Student: The target is a bacterial thioredoxin: MSFITTYCSHCFTRNRLPVTHIDTSAKCGRCKALLFSQTPCLGKADNFDTLINSDIPVVVDFWASWCGPCQQFAPVFHEVAHELEPRMRFVKVDTEQQSTIAARYAIRSIPTLMVFKQGKLVNQINGSLPKSMFKQWLEQFMDV

The starting nanobody, numbered sequentially like the target, is: EVQLVESGGGLVQAGGSLRLSCVASGITLSRIFMAWYRQPPGNERDWVATILGDETGYADSVKGRFTVSRDNAKNTLYLQMNSLEPEDTATYYCWDGKNRIWGQGTLVTVSS

Co-folded model of the target and the binder:
Amino acid sequence: MSFITTYCSHCFTRNRLPVTHIDTSAKCGRCKALLFSQTPCLGKADNFDTLINSDIPVVVDFWASWCGPCQQFAPVFHEVAHELEPRMRFVKVDTEQQSTIAARYAIRSIPTLMVFKQGKLVNQINGSLPKSMFKQWLEQFMDV
Amino acid sequence: EVQLVESGGGLVQAGGSLRLSCVASGITLSRIFMAWYRQPPGNERDWVATILGDETGYADSVKGRFTVSRDNAKNTLYLQMNSLEPEDTATYYCWDGKNRIWGQGTLVTVSS
């Protein structure tokens, strides 16, 4: 039986569970909340490494409150999070508040979308996408 | 059930002011990602202003004229619109990013 490890949406405790139990009803073993909130998590200096260290692929939206294109894209990102989690995990990083994270990944334009698997950057897009193209782009990273 | 209700729209002369309200029920606004968007007649919906915690952001076209704020006691999001221009004419929508809920909209018409 295959297992995966991923973070809890509420307490960020790493949970190990069988792939057959990955659905929207799964509960965190520590805090008992829903493991997958189907809404983006806020990536911060104290949790970012935990969030990207997930066997389930993680897409990160780097944004800022002043960024018009970021905010125009935000409803799409949130809708897709609801539709695709737990097949993907969804994280937002406010580059104004998380300058260390932005510097580590050399974020020079926003929005920037990055996909991580097991802590490793596997793909990125500088900019945003219409909903159907965003879902199509994400599907190439979804497997076990 | 989560519901957002916008109000405060209406007809105003250029240079005037309006304050829009978005009253939430079924959710507490204090820590969630909220925003205002607007849809001008015959056009797509455009971002106006965002609030998350104490952080705010504004579209270039409204910066310095509009202020987004939140009253946690009244569970209400506000958009103060000053120095209104005819180009601000639109239906204004409140958006809750956590629950992905839109309000029904409130129409603002700015006459020249």

Every structure and outcome here is computed rather than measured.

Is the nanobody's predicted binding stronger or weaker with Gly97Glu?

Tutor: Weaker. Gly97, in CDR3, hydrogen-bonds through its backbone to the target's His78. Glutamate could keep that bond, yet the variant has no reliable pose. The added bulk or charge may fit poorly in this version of the loop.

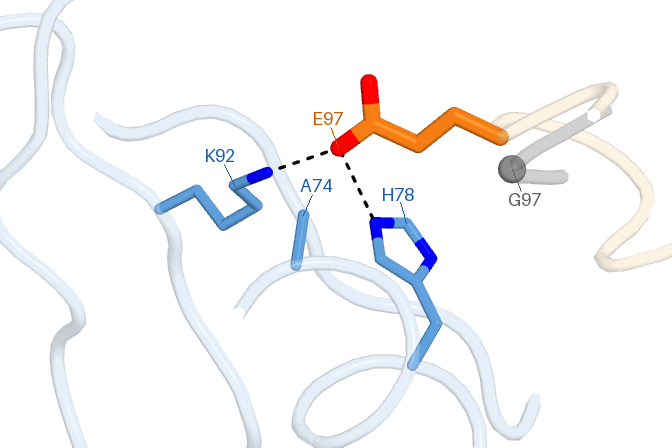
Gly97Glu near the target's Ala74, His78 and Lys92, with the old residue gray, the new one orange and target residues blue. Here and below, any dashes link polar atoms that lie close in one sampled model; the discussion ignores those that don't recur across predictions.

Student: How does Glu55Arg alter recognition of the target?

Tutor: Predicted recognition worsens. Glu55, in CDR2, rests against the target's Ser65 and hydrogen-bonds to it, but lies near the like-charged Asp94. Arginine might seem to relieve that repulsion, yet no convincing complex emerges, and the contacts don't say why.

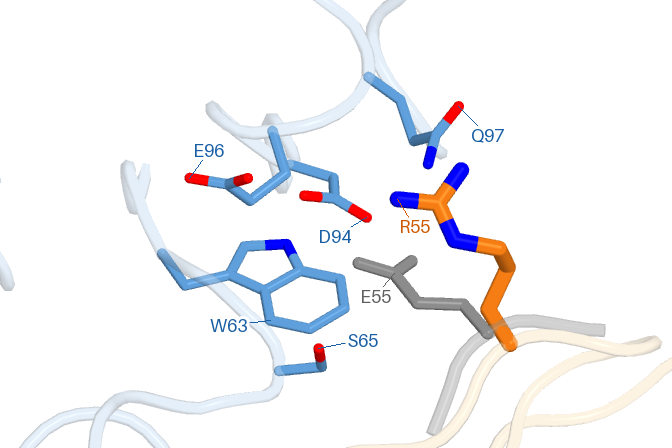
Glu55Arg, overlaid on the baseline pose, near the target's Ser65 and Asp94.

Student: Does Phe33Arg improve, impair or maintain binding?

Tutor: It is predicted to impair it. Phe33, in CDR1, packs against the target's Trp63, and with arginine the pose becomes uncertain. A flexible, charged chain probably makes a poorer partner for that ring.

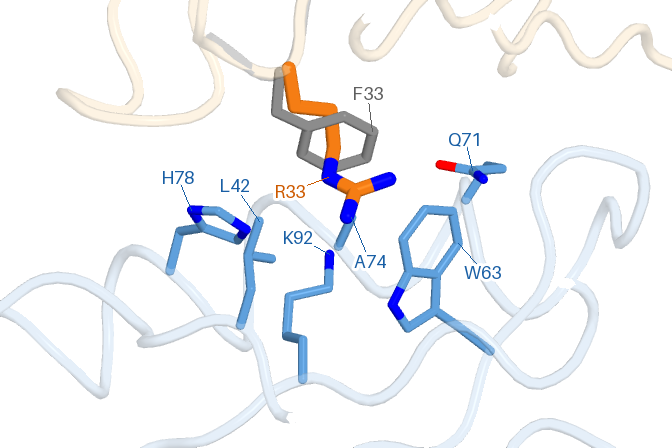
Phe33Arg, overlaid on the baseline pose, near the target's Trp63, Gln71 and Lys92.

Student: Could Phe33Asn + Glu55Asp + Gly97Arg + Lys98Arg cost the binder some grip?

Tutor: Yes, the modelled grip loosens. The changes reach the contacts with the target's Trp63, Ser65 and His78, plus Lys98's faint touch on its Thr39. With no dependable pose, none can be singled out, and the starting design remains the baseline.

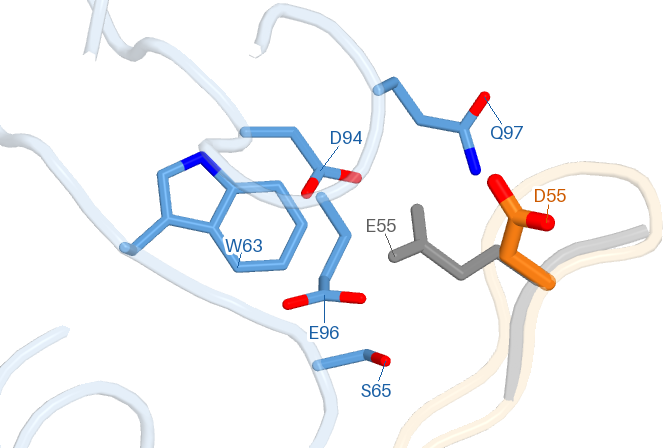
Glu55Asp, overlaid on the baseline pose, near the target's Ser65 and Asp94.

Student: Which way does affinity move with Phe33Trp + Thr50Tyr + Gly97Glu + Arg100Pro?

Tutor: Upward in the prediction, so this becomes the baseline. Trp33 keeps the contact with the target's Trp63, extends to Ala74 and Gln71, and hydrogen-bonds to Gln71. In CDR2, Tyr50 gives up threonine's hydrogen bond to Gln71 but spreads across the target's Ser65, Trp66 and Gln71. Glu97 keeps the backbone bond to His78.

Arg100, in CDR3, lay against the target's His78 and His82 and hydrogen-bonded to the latter; proline only grazes them and Glu79. Elsewhere, the binder's Trp102 gains a hydrogen bond to Glu79, its Leu52 leaves Trp63, and its Glu55 is no longer close to Asp94. The credit belongs to the set, which includes a change that hurt on its own.

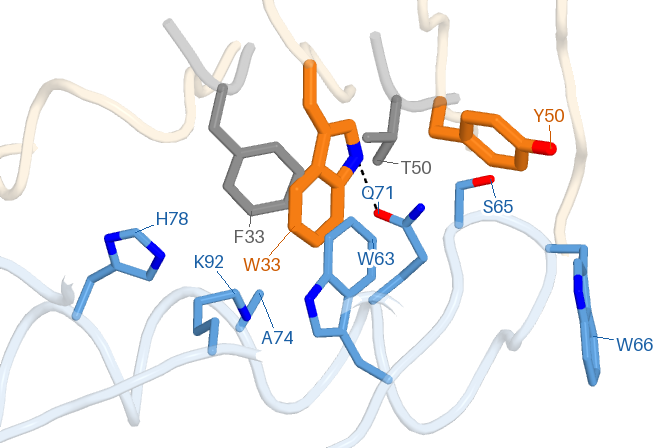
Phe33Trp and Thr50Tyr near the target's Trp63, Ser65, Trp66, Gln71 and Ala74.

Student: Does the Tyr50Leu variant retain less affinity than this baseline?

Tutor: Yes, far less is predicted, and its placement is unresolved. Leucine may be unable to cover the target's Ser65, Trp66 and Gln71 as a flat ring does, and its side chain cannot compensate with a hydrogen bond.

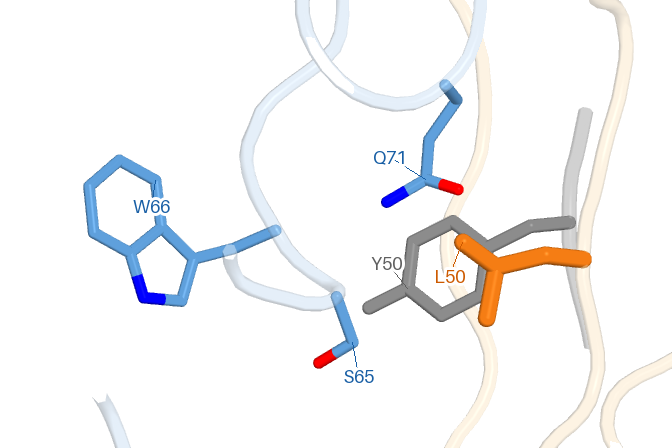
Tyr50Leu near the target's Ser65, Trp66 and Gln71.

Student: Is binding stronger or weaker with Tyr50Asp?

Tutor: Much weaker, by the prediction, again without a trustworthy pose. Aspartate removes the ring and puts a charge against uncharged target residues, where shedding its water may be costly.

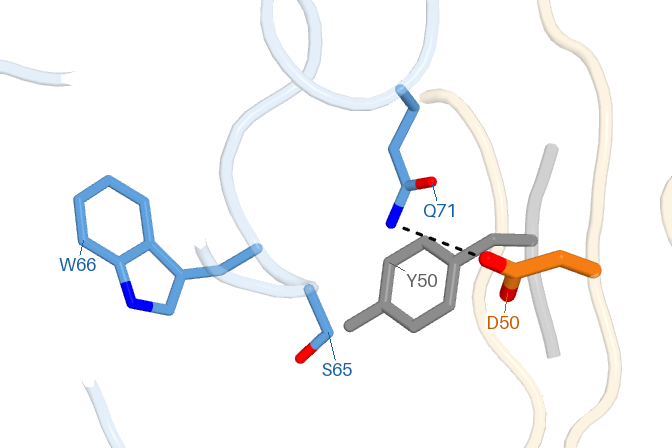
Tyr50Asp near the target's Ser65, Trp66 and Gln71.

Student: What does Tyr50Val do to recognition?

Tutor: Computed recognition worsens sharply, and the binder finds no clear placement. Valine is about the size of the original threonine, but offers neither its hydroxyl for the target's Gln71 nor tyrosine's broad face.

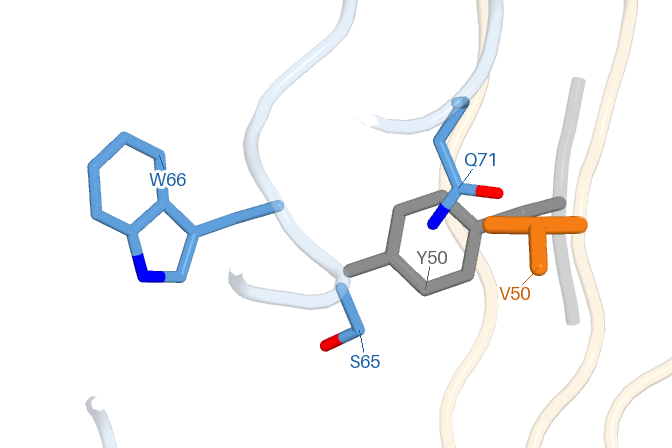
Tyr50Val near the target's Ser65, Trp66 and Gln71.

Student: Would Tyr50Phe improve, impair or maintain binding?

Tutor: It likely maintains predicted binding, and the baseline keeps tyrosine. Phenylalanine still lies against the target's Ser65 and Gln71, though not Trp66. That suggests tyrosine's ring matters more than its hydroxyl.

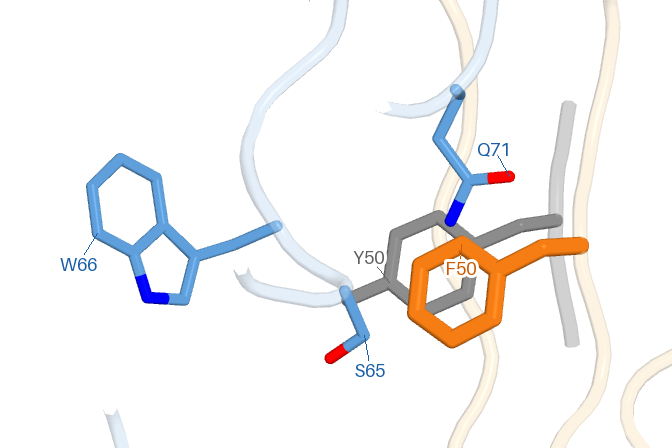
Tyr50Phe near the target's Ser65, Trp66 and Gln71.

Student: Could Trp33Phe loosen the grip?

Tutor: Yes, the modelled grip loosens greatly, leaving the pose in doubt. Tryptophan touches the target's Trp63, Gln71 and Ala74 and hydrogen-bonds to Gln71. Phenylalanine is smaller and lacks the ring NH, so size, bonding or both may matter.

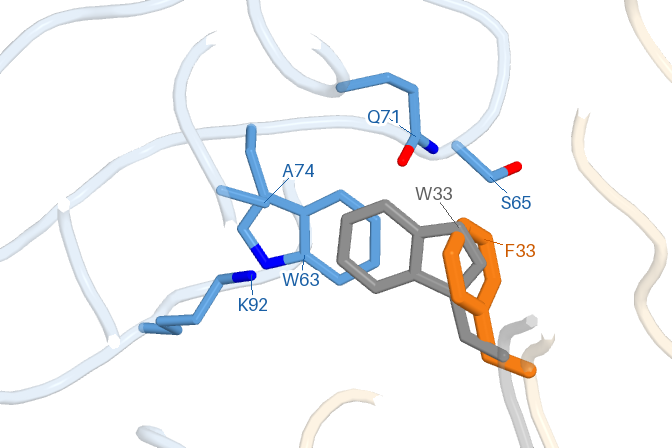
Trp33Phe near the target's Trp63, Gln71 and Ala74.

Student: Where does affinity go with Trp33Met + Tyr50Leu + Glu55Leu + Pro100Gln?

Tutor: Steeply downward in the prediction, with no credible complex. Both rings beside the target's Gln71 go, along with the glutamate that bonds to Ser65 and the proline near His82. Tyr50Leu was very damaging alone, so this says little about the others.

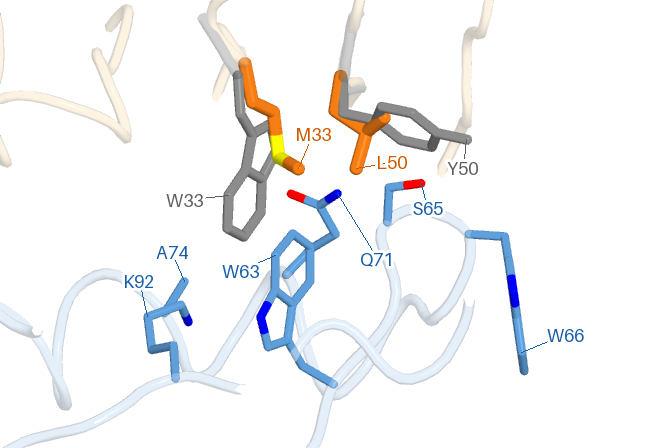
Trp33Met and Tyr50Leu, overlaid on the baseline pose, near the target's Trp63, Ser65, Trp66 and Gln71.

Student: Does Trp95Phe leave less affinity than the baseline has?

Tutor: Yes, less is expected. Trp95, in CDR3, sits against Ala74, Pro75 and His78 on a target helix. Phenylalanine yields no firm pose, perhaps because one ring cannot span all three.

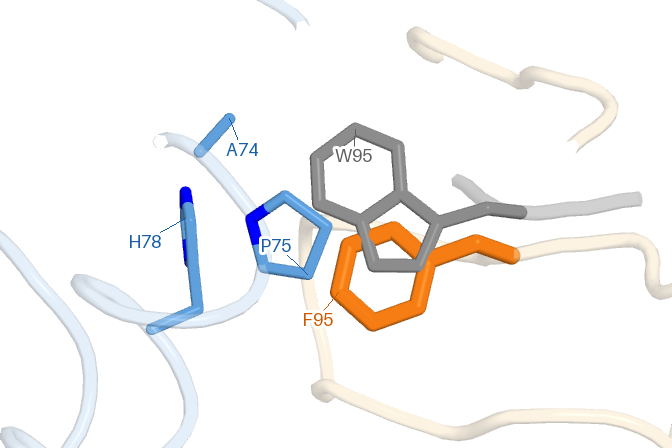
Trp95Phe near the target's Ala74, Pro75 and His78.

Student: Stronger or weaker with Gly57Asn?

Tutor: Stronger, as predicted, and it is carried forward. Gly57, in CDR2, has no lasting contact with the target. Asparagine reaches the target's Ser65 and Trp66 and hydrogen-bonds to Ser65; a small amide plausibly suits that loop. The binder's Tyr50 also picks up Trp63, while its Trp33 loses both packing and bonding with Gln71.

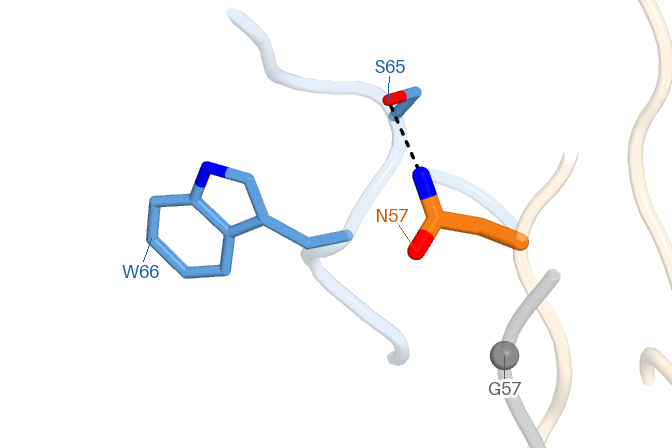
Gly57Asn near the target's Ser65 and Trp66.

Student: How does Glu97Ile affect recognition?

Tutor: Predicted recognition becomes much worse, with no settled pose. Glu97 binds the target's His78 through its backbone, so the contacts don't explain this. Branched isoleucine might disturb the loop, though glutamate itself hurt in the starting design, so the surroundings seem to matter.

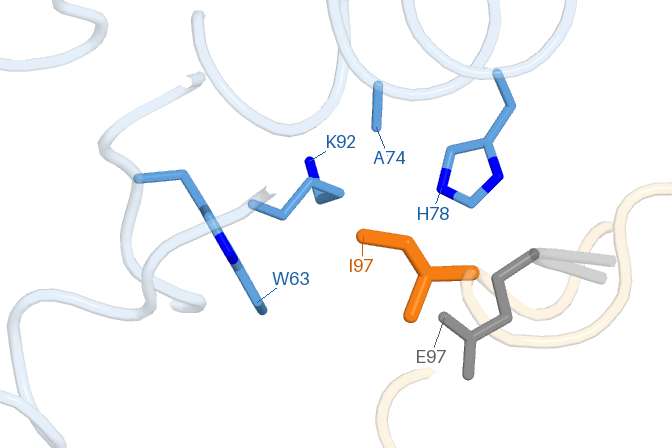
Glu97Ile near the target's Ala74, His78 and Lys92.

Student: Does Tyr50Thr improve, impair or maintain binding?

Tutor: It improves predicted binding greatly and gives the new baseline. Tyrosine now lies against the target's Trp63, Ser65 and Gln71. The restored threonine touches only Gln71 but hydrogen-bonds to it, while the binder's Asn57 lets go of Trp66. One well-placed bond appears to be worth more than wider packing. Valine's poor showing fits that reading, although it came before Asn57.

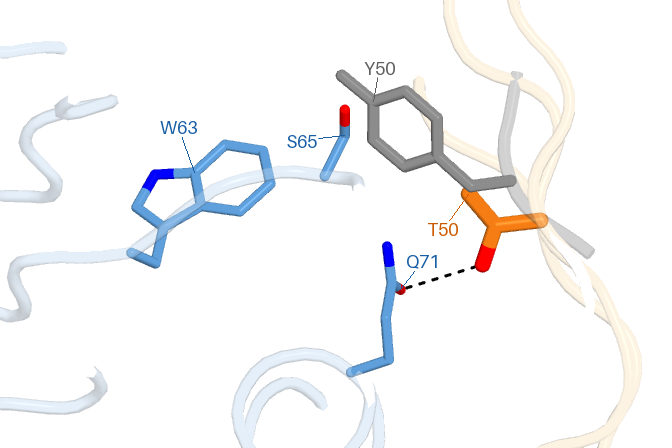
Tyr50Thr near the target's Trp63, Ser65 and Gln71.

Student: With threonine back, could Trp33Phe cost some grip?

Tutor: Yes, the computed grip is far looser. In this baseline Trp33 packs against the target's Trp63, Ala74 and Lys92 and again hydrogen-bonds to Gln71. Phenylalanine touches only Trp63 and Gln71, with no such bond. The binder's Asn57 regains Trp66, which apparently cannot make up for tryptophan's reach and NH.

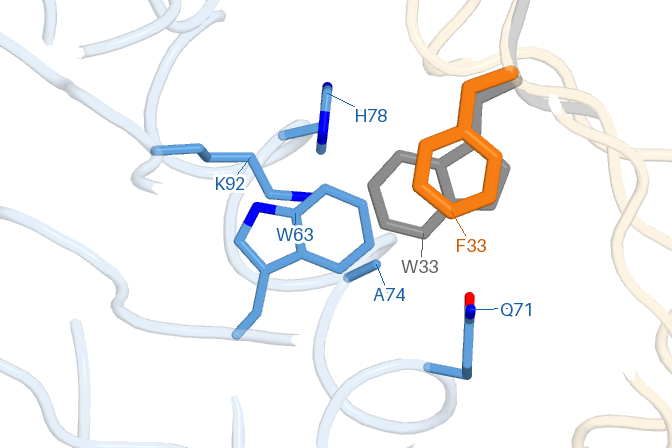
Trp33Phe near the target's Trp63, Gln71, Ala74 and Lys92.

Student: Which way does Pro100Gln move affinity?

Tutor: Far downward, in the prediction. Pro100 now nestles against the target's Glu79 and His82. Glutamine instead packs against His78 and hydrogen-bonds to it. The binder's Glu97 and Asn57 gain packing on His78 and Trp66 respectively, but two hydrogen bonds disappear: Glu97's backbone to His78, and Trp102 to Glu79. Rigid proline may hold CDR3 in a shape that supports both.

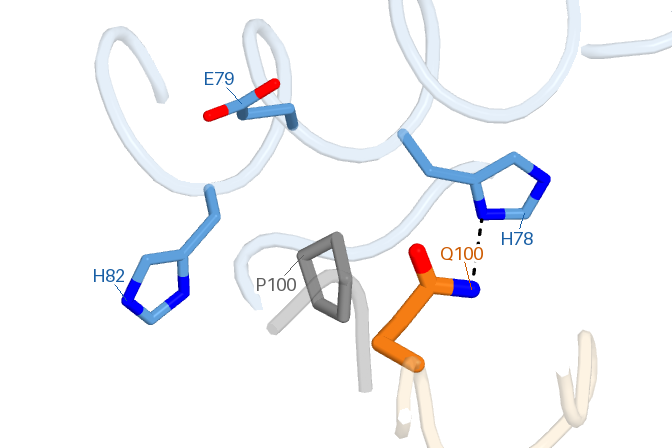
Pro100Gln near the target's His78, Glu79 and His82.

Student: Which design comes out best overall?

Tutor: The one carrying Phe33Trp + Gly57Asn + Gly97Glu + Arg100Pro, with the original Thr50 restored. It has a confidently modelled interface and far better predicted binding than the start: EVQLVESGGGLVQAGGSLRLSCVASGITLSRIWMAWYRQPPGNERDWVATILGDETNYADSVKGRFTVSRDNAKNTLYLQMNSLEPEDTATYYCWDEKNPIWGQGTLVTVSS

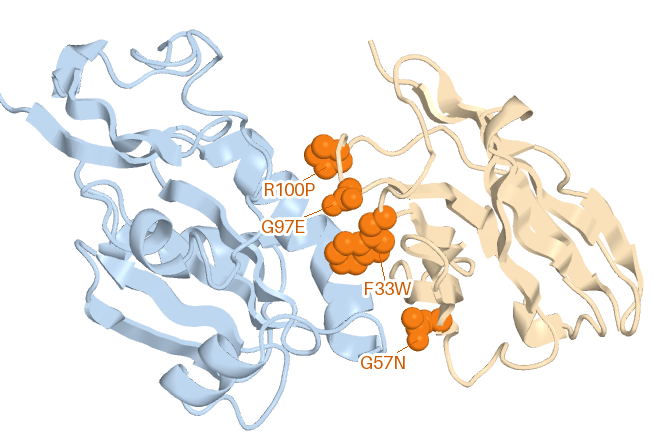
The final complex, with the target pale blue, the binder pale orange and side chains that differ from the start as orange spheres.

Student: So what does this target want from a binder?

Tutor: The predictions favor aromatic packing around the target's Trp63 and the helical stretch from Gly68 to His82, with hydrogen bonds centred on Gln71. On the binder, that means tryptophan at 33 to span Trp63, Ala74 and Lys92 and bond to Gln71, and tryptophan at 95 to cover Ala74, Pro75 and His78. Position 50 does best with threonine's hydroxyl facing Gln71, while an aromatic ring is a fallback. Asparagine at 57 reaches Ser65, proline at 100 fits against Glu79 and His82, and glutamate at 97 is favored only alongside the other changes.

The framework contributes too. Tyr37 bonds to Gln71's backbone, Arg45 and Trp47 bond through their backbones to Gln72, and Trp102 packs against Pro75 and bonds to Glu79, though none of these was varied. The predictions argue against smaller residues in place of Trp33 or Trp95, leucine, valine or aspartate at 50, arginine at 33 or 55, isoleucine at 97 and glutamine at 100.